# Mutating a nanobody against a gamma-glutamylcyclotransferase family protein

The target is a gamma-glutamylcyclotransferase family protein from Spirochaetia, possibly a single domain of it.

Target sequence: MHTVFVYGTLKRGFRLHDHMEGARFLAEGVLHGHRMHKITWYPAICADPEYRVYGELFEVDDAILEVLDEVEDRGILYERHLKTVDVLSLNHSGSIEMSEGSGPISEQIQAFVYIYMHPLEDGLIASGRFEK

Starting nanobody: QVQLVESVGGLVQPGDSLRLSCAASGPSFDRYHFAWFRQVPGKEREFVSHILFDGDTNYADSVEGRFTISRDSAKRTVYLQMNTLAPEDTAAYYCAATLSKGAFPSEPRFYSSWGQGTLVTVSS

Predicted starting complex, target first:
């Protein structure tokens, strides 16, 4: 079993989410130190210490991971990297918060993340949130 | 992997229409993107058209307005309607499929499954 962080069209309710069939949703999460851009109808991310990316964490088996590698053109468009992702949780008010002294949360998780292999210059999504 | 079989092509006259079909067998038809490529002997495969899993389409400039790609989930089949055919459309036509979201229209390397091809001849 593997943990994957998805930030784009593989998220619940998005165009490619059917490829996640059989995966178990774990939580929403934040990947720090990465910047998001819109390519065409899908996003991509690259390293940048001034930004963060919001997404979803899933537990997947080897079969789903192989499908995701094909979907993401691993080795051509994206590489799969292991990254530390902060787990988002609801606090007592039902608000989503980062685990940095504003609520009772302390969890980080190692997850695979698909990182774009080419320069990203246009289409900045400064919020780090890919929305419909 | 999806398996692809193209319909029989044909010999036609300039100005005629022809419809090719590509039967897709295997799991998950609805998750695949499909494309048509064509090849003249001694030349590289040329992109013709693609259709994404959700129905969005794109065409090579040389065929836009004349050719239409479509897909039918119930029949698990992809079609290429070719209108106003000209001698330069003579080629072997190939159906291709991929799960890749980043499949570039003109780049055969992104397509993981291929049919064996079918010959379309437009007489000169």
């Amino acid at each position: 079993m593997h943990t994957v962080f998805v930030y784009g069209t593989l998220k619940r309710g998005f165009r490619l989410h059917d490829h996640m069939e059989g995966a178990r949703f774990l939580a929403e999460g934040v990947l720090h130190g990465h910047r998001m851009h819109k390519i065409t109808w899908y996003p991509a991310i690259c390293a940048d210490p001034e930004y963060r990316v919001y997404g979803e964490l899933f537990e997947v088996d080897d079969a789903i991971l192989e499908v995701l590698d094909e979907v993401e053109d691993r080795g051509i468009l994206y590489e799969r990297h292991l990254k530390t992702v902060d787990v988002l949780s609801l606090n007592h008010s039902g608000s989503i918060e980062m685990s940095e002294g504003s609520g009772p949360i302390s969890e980080q998780i190692q997850a695979f993340v698909y990182i774009y292999m080419h320069p990203l210059e246009d289409g900045l999504i400064a919020s780090g949130r890919f929305e419909k | 992997q999806v398996q692809l079989v193209e319909s029989v092509g044909g010999l036609v006259q300039p100005g005629d229409s022809l419809r090719l079909s590509c039967a897709a067998s295997g799991p998950s038809f609805d998750r695949y993107h499909f494309a048509w490529f064509r090849q003249v002997p001694g030349k590289e495969r040329e992109f013709v058209s693609h259709i994404l899993f959700d129905g969005d389409t794109n065409y090579a400039d040389s065929v836009e307005g004349r050719f239409t790609i479509s897909r039918d989930s119930a029949k698990r089949t992809v079609y290429l309607q070719m209108n106003t055919l000209a001698p330069e459309d003579t080629a072997a036509y190939y159906c291709a499929a991929t799960l890749s979201k980043g499949a570039f229209p003109s780049e055969p390397r992104f397509y993981s499954s291929w049919g064996q091809g079918t010959l379309v001849t437009v007489s000169s």

The 124-residue starting design has no well-defined placement on the target. All structures and binding effects here come from computation, not measurement. Numbering is sequential along each chain rather than by an antibody scheme, and every mutation is in the binder.

## Variant 1

L52->D changes CDR2, while S100->G, E107->L and F110->R change CDR3. None of the old residues has contacts we can trust.

The set is a predicted gain for binding and becomes the best design so far. R110 forms a salt bridge with target D73 and rests against target I76. L107 grazes that isoleucine, G100 skims target E70, V71 and D73, and D52 has no lasting partner. The new charge pair plausibly helps, but the four mutations share the credit.

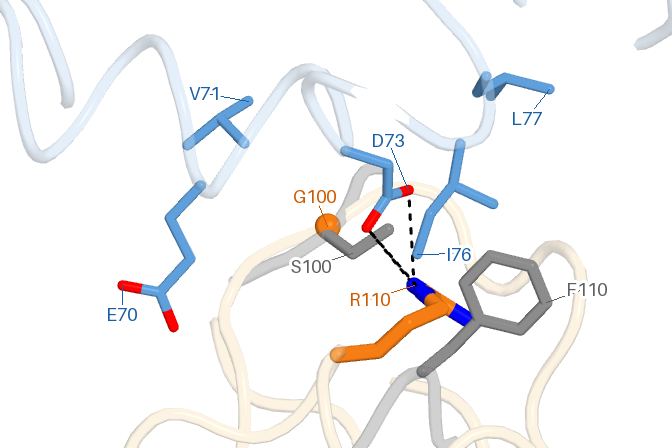
F110->R and S100->G near target E70, V71, D73, I76 and L77, with old side chains gray, new ones orange and target residues blue. Here and below, any dashes link polar atoms that lie close in one sampled model; some don't hold up in repeat predictions, and the text doesn't count them.

## Variant 2

R31->G, G100->N, L107->E and S112->G come together. CDR1's R31 pairs with target D18 and lies against target H19, and S112 hydrogen-bonds to target E70. G100 and L107 make only glancing contacts.

This variant is predicted to bind far less strongly than the best design so far and is dropped. Its placement is uncertain, perhaps because it loses partners for acidic target residues while adding an acid of its own.

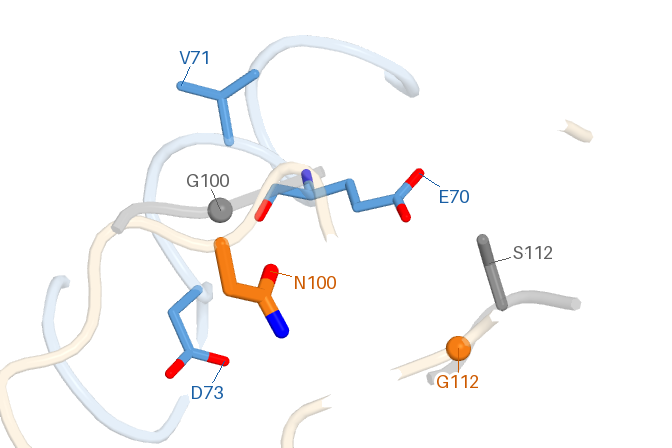
G100->N and S112->G beside target E70, V71 and D73.

## Variant 3

The mutations are R31->H, L99->R, G102->K and F104->R. R31 pairs with target D18, and G102 brushes target D73. L99 nestles against target H19, E70 and V71, its backbone bonding to E70, while F104 covers target I76 and H118.

Given these, the binder is expected to bind much worse, so they are discarded. No clear docking remains. Even on an acidic surface, positive charge is probably a poor substitute for hydrophobic packing.

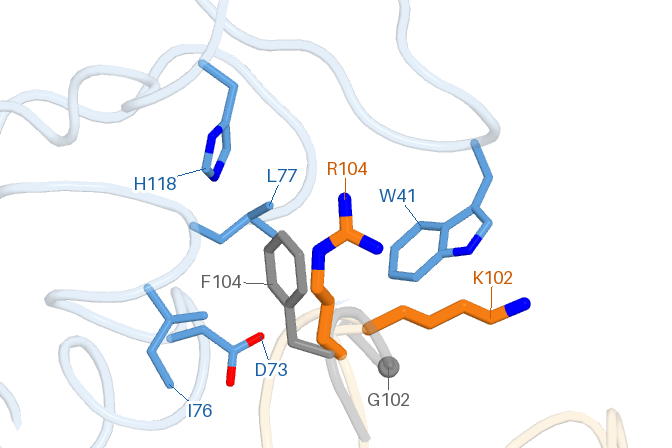
F104->R and G102->K, laid onto the earlier design's pose, near target W41, D73, I76, L77 and H118.

## Variant 4

A103->W enlarges a residue touching target L77, and R110->G removes the side chain paired with target D73.

With both in place, the best design so far remains much the better predicted binder. The variant cannot be placed reliably, which could reflect the missing salt bridge, crowding by tryptophan, or both.

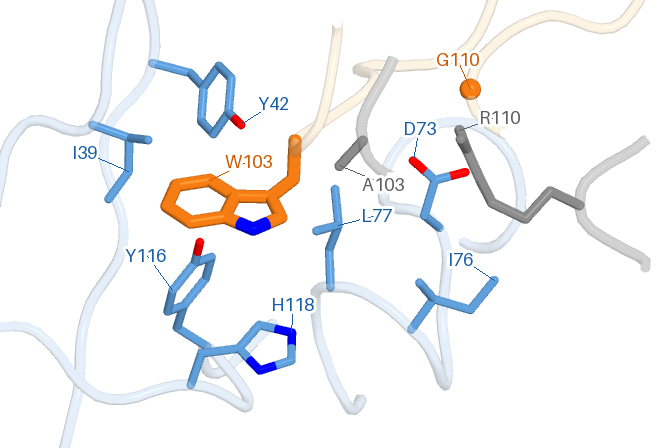
A103->W and R110->G near target Y42, D73, I76, L77 and H118.

## Variant 5

T98->S accompanies K101->I. T98 hydrogen-bonds to target E70. K101 lies along target W41, Y42 and L77, forms a salt bridge with target E72, and bonds through its backbone to target D73.

The pair is a large predicted loss and is left behind. The binding mode is unresolved. I suspect isoleucine, which has neither lysine's reach nor its charge, though this pair cannot separate the two effects.

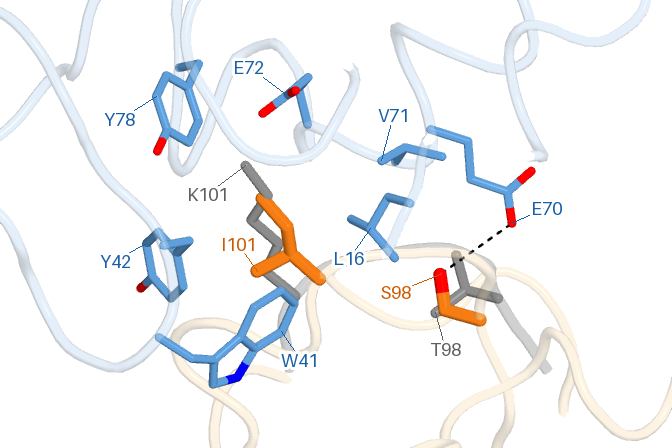
K101->I and T98->S among target W41, Y42, E70, E72 and Y78.

## Variant 6

G100->F adds a ring where glycine skims target E70, V71 and D73. L107->A trims a residue grazing target I76.

Modelled binding is far weaker than for the best design so far, which stands. No dependable pose emerges. Glycine's light contact may mean close approach with little room to spare.

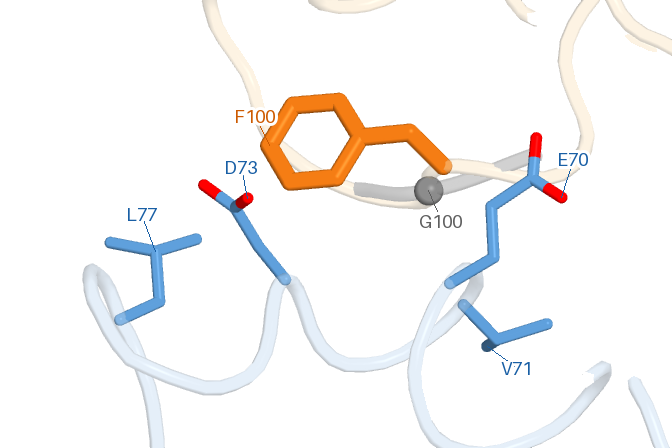
G100->F beside target E70, V71, D73 and L77.

## Variant 7

F53->L replaces a CDR2 ring lying against target R15 and W41, and L107->W adds bulk beside target I76.

With these, the binder is predicted to bind worse, and neither is kept. Its position is again ill-defined. Leucine may suit the flat arginine and tryptophan groups less well than a ring, or W107 may be too large.

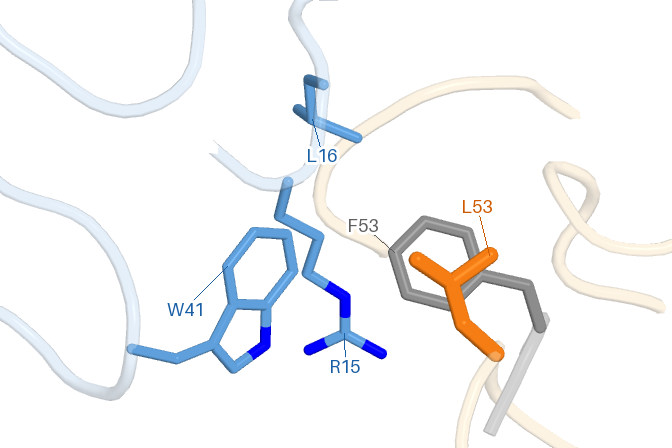
F53->L near target R15, L16 and W41.

## Variant 8

L99->N, G100->N, K101->S and R109->L all alter CDR3. The first three residues run along target E70 to D73. R109 hydrogen-bonds to the backbone of target G75 and leans on target I76.

The best design so far wins this predicted comparison by a wide margin and stays. The variant finds no settled position, probably because it gives up both hydrophobic packing and the salt bridge to target E72.

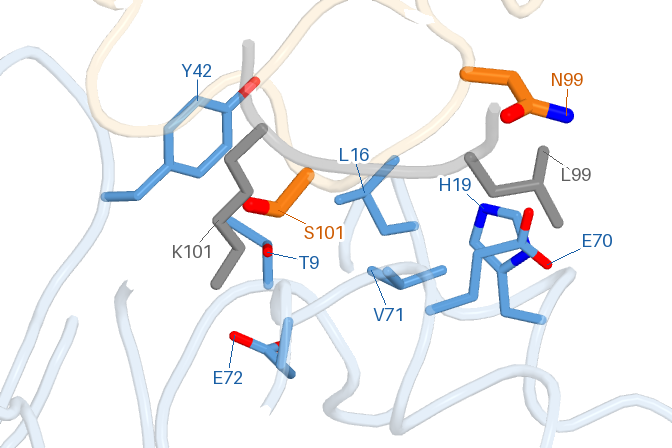
K101->S and L99->N near target H19, Y42, E70, V71 and E72.

## Variant 9

P105->I changes a CDR3 residue with no persistent target contact.

It is a computed gain for binding and is carried forward. I105 also stays clear of the target, but K101 gains a backbone-to-backbone hydrogen bond with target V71, G102's backbone bonds to target D73, and R31 bonds to the backbone of target D18. A103 loses touch with target L77. Removing proline's constraint may let the loop settle better.

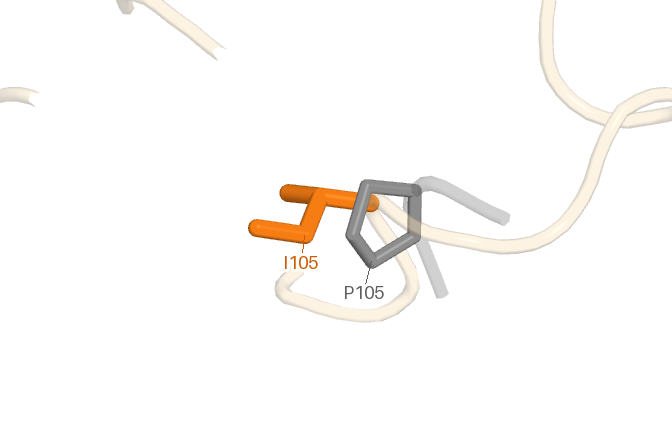
P105->I, with no target residue close enough to draw.

## Variant 10

T98->H and R109->I replace residues that now brush target E70 and rest on target I76, respectively.

The variant appears in prediction to bind far less strongly and is set aside. It has no trustworthy placement. These modest contacts do not explain so large an effect; loop shape may be involved.

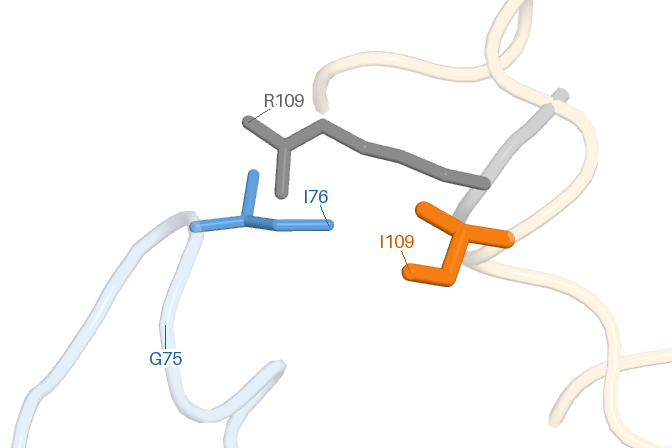
R109->I beside target G75 and I76.

## Variant 11

H33->S and T98->S shrink two side chains. CDR1's H33 has no regular target partner, and T98 only grazes target E70.

Given both, the binder is expected to bind better, making this the best design so far. Each serine behaves much like its predecessor, while K101 picks up target L16 and F53 loses target R15. The contacts leave the gain largely unexplained, but tolerance of S98 here points toward K101->I as the trouble in variant 5.

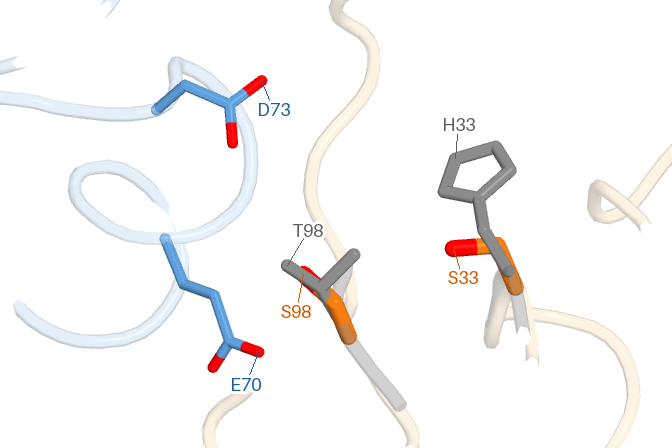
T98->S and H33->S, shown with target E70 and D73.

## Variant 12

K101->R is paired with F104->T. K101 pairs with target E72 amid target L16, W41, Y42, L77 and Y78. F104 covers target I76, L77 and H118.

If these go in, the best design so far is much the stronger predicted binder, so they stay out. The docking becomes uncertain. Arginine keeps the charge but may be too broad, and threonine offers much less surface than a ring.

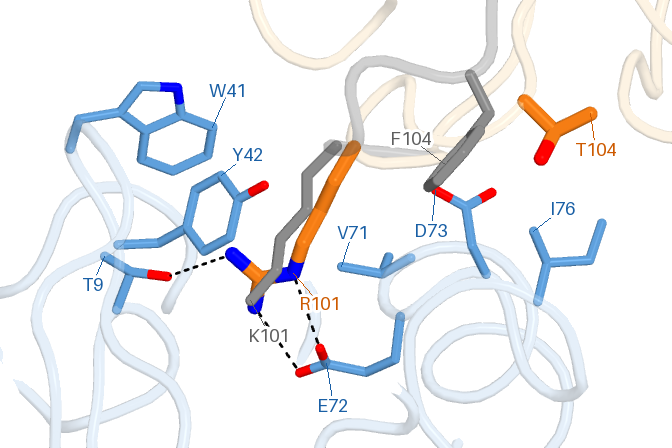
K101->R and F104->T near target W41, Y42, E72, D73 and I76.

## Variant 13

G100->S restores the starting residue where glycine skims target E70, V71 and D73.

This alone is a large predicted loss, and glycine stays. S100 hydrogen-bonds to target D73 and L99 reaches target V67. However, D73 loses both its bond to K101's backbone and its salt bridge with R110, and F104 leaves target L77. Even a small side chain seems to disturb the loop's fit, consistent with the asparagine and phenylalanine variants.

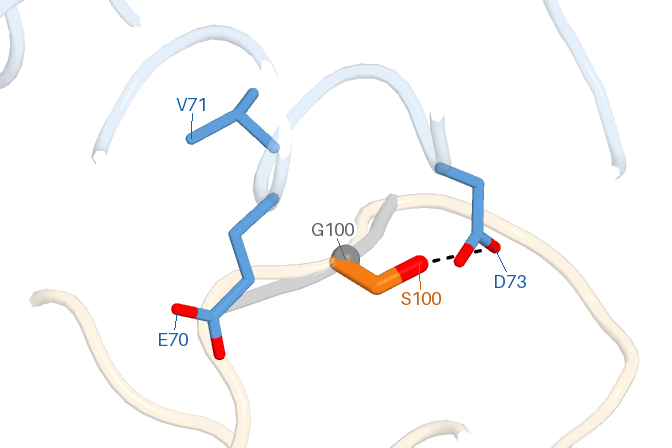
G100->S beside target E70, V71 and D73.

## Variant 14

D54->E lengthens the CDR2 acid that forms a salt bridge with target R15.

The variant is modelled as binding less strongly, so aspartate is retained. E54 still makes the bridge, and the contacts do not explain the drop. The longer, more flexible chain may cost more to hold in place.

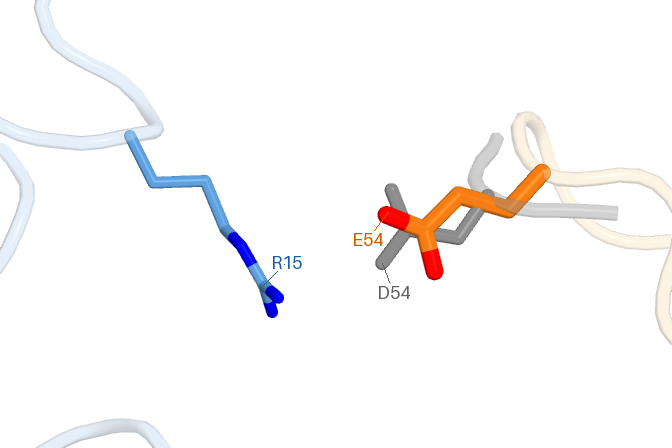
D54->E opposite target R15.

## Variant 15

A103->P and F104->Y change neighbours in CDR3. A103 currently has no stable contact, while F104 lies over target I76, L77 and H118.

With these, the binder is predicted to bind better, and both are adopted. P103 touches target L77, and Y104 keeps the ring's contacts while adding a hydrogen bond to target H118. The hydroxyl, a stiffer loop, or both could be responsible.

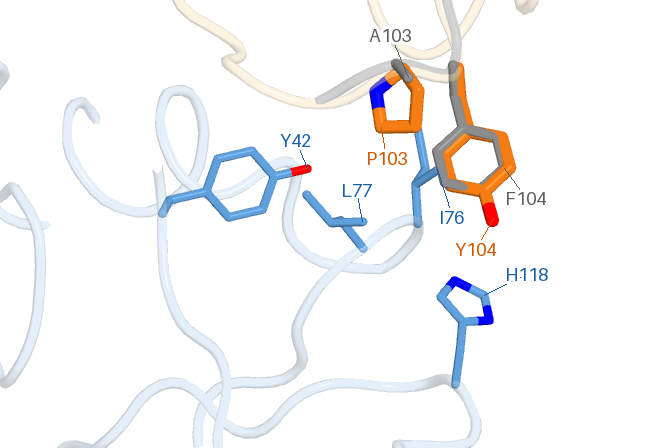
F104->Y and A103->P near target Y42, I76, L77 and H118.

## Variant 16

D30->N in CDR1 and D56->N in CDR2 neutralize acids that make no sustained target contact.

The best design so far is outperformed in predicted binding, and this variant replaces it. Neither asparagine gains a partner. Less negative charge may ease long-range repulsion from the acidic site.

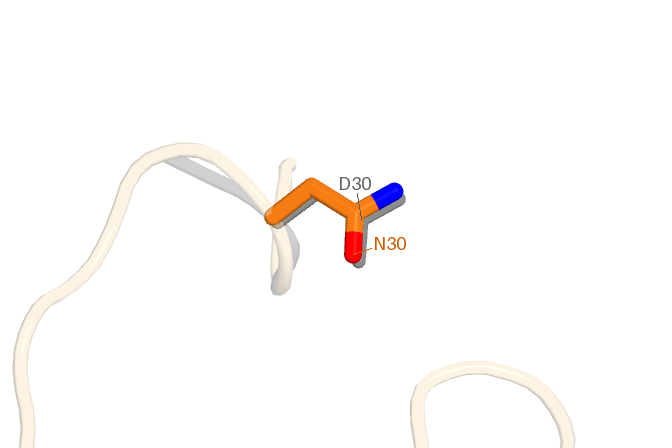
D30->N, with no target residue near enough to show.

## Variant 17

L99->T shortens the residue against target H19, E70 and V71. K101->F replaces the lysine paired with target E72.

Together they are a large computed loss and are not kept. T99 retains target H19 and its backbone bond to target E70, but loses target V71. F101 still contacts target W41 and Y42, yet the salt bridge and the backbone bonds from positions 101 and 102 disappear. Aromatic packing apparently cannot make up for these losses.

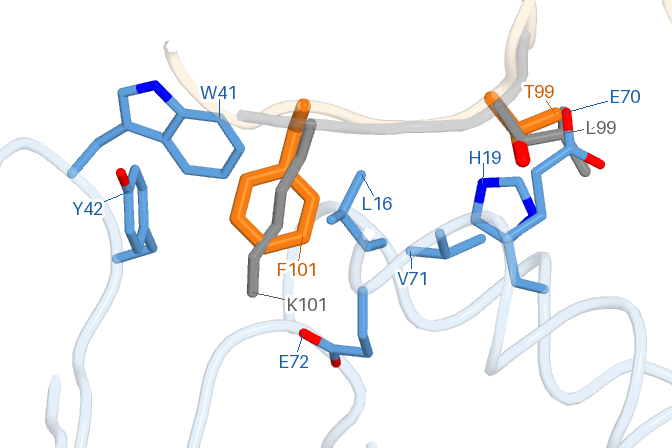
K101->F and L99->T among target H19, W41, Y42, V71 and E72.

## Variant 18

L99->F enlarges the residue against target H19, E70 and V71, and R110->L removes the charge facing target D73.

Predicted binding is far weaker, so the best design so far is unchanged. The variant has no convincing placement. Crowding at 99 and the lost salt bridge are both plausible causes.

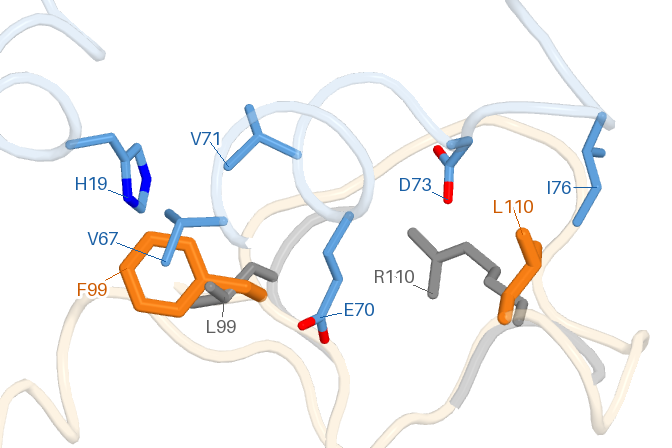
L99->F and R110->L, laid onto the earlier design's pose, near target H19, E70, V71, D73 and I76.

## The final design

Variant 16 is the overall best, with a confidently modelled interface and far better predicted binding than the start. It carries D30->N, H33->S, L52->D, D56->N, T98->S, S100->G, A103->P, F104->Y, P105->I, E107->L and F110->R.

Final sequence: QVQLVESVGGLVQPGDSLRLSCAASGPSFNRYSFAWFRQVPGKEREFVSHIDFDGNTNYADSVEGRFTISRDSAKRTVYLQMNTLAPEDTAAYYCAASLGKGPYISLPRRYSSWGQGTLVTVSS

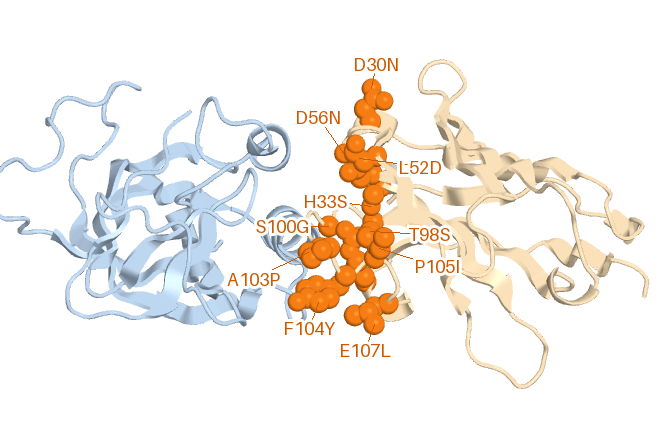
The whole final complex, with the target pale blue, the binder pale orange and side chains that differ from the start as orange spheres.

## What this target wants

The predictions favor a CDR3 fitted closely along target E70 to Y78. Binder K101 is central, laying a slender chain among target W41, Y42, L77 and Y78 and pairing with target E72. Around it, they favor a medium hydrophobic residue at 99, glycine at 100, and backbone hydrogen bonds from 99, 101 and 102. An aromatic at 104, here tyrosine, covers target I76, L77 and H118. Binder R110 pairs with target D73, L107 and R109 flank target I76, and S112 bonds to target E70.

In the other loops, binder R31 lies against target D18 and H19 and pairs with target E21, F53 meets target W41, and a short acid at 54 suits target R15. Away from the interface, the models prefer isoleucine to proline at 105, and asparagines to acids at 30 and 56.

The predictions argue against a side chain at 100 or a longer acid at 54. They also discourage replacing L99, K101 or R110, or removing the ring at 104, although those changes were only tried alongside others.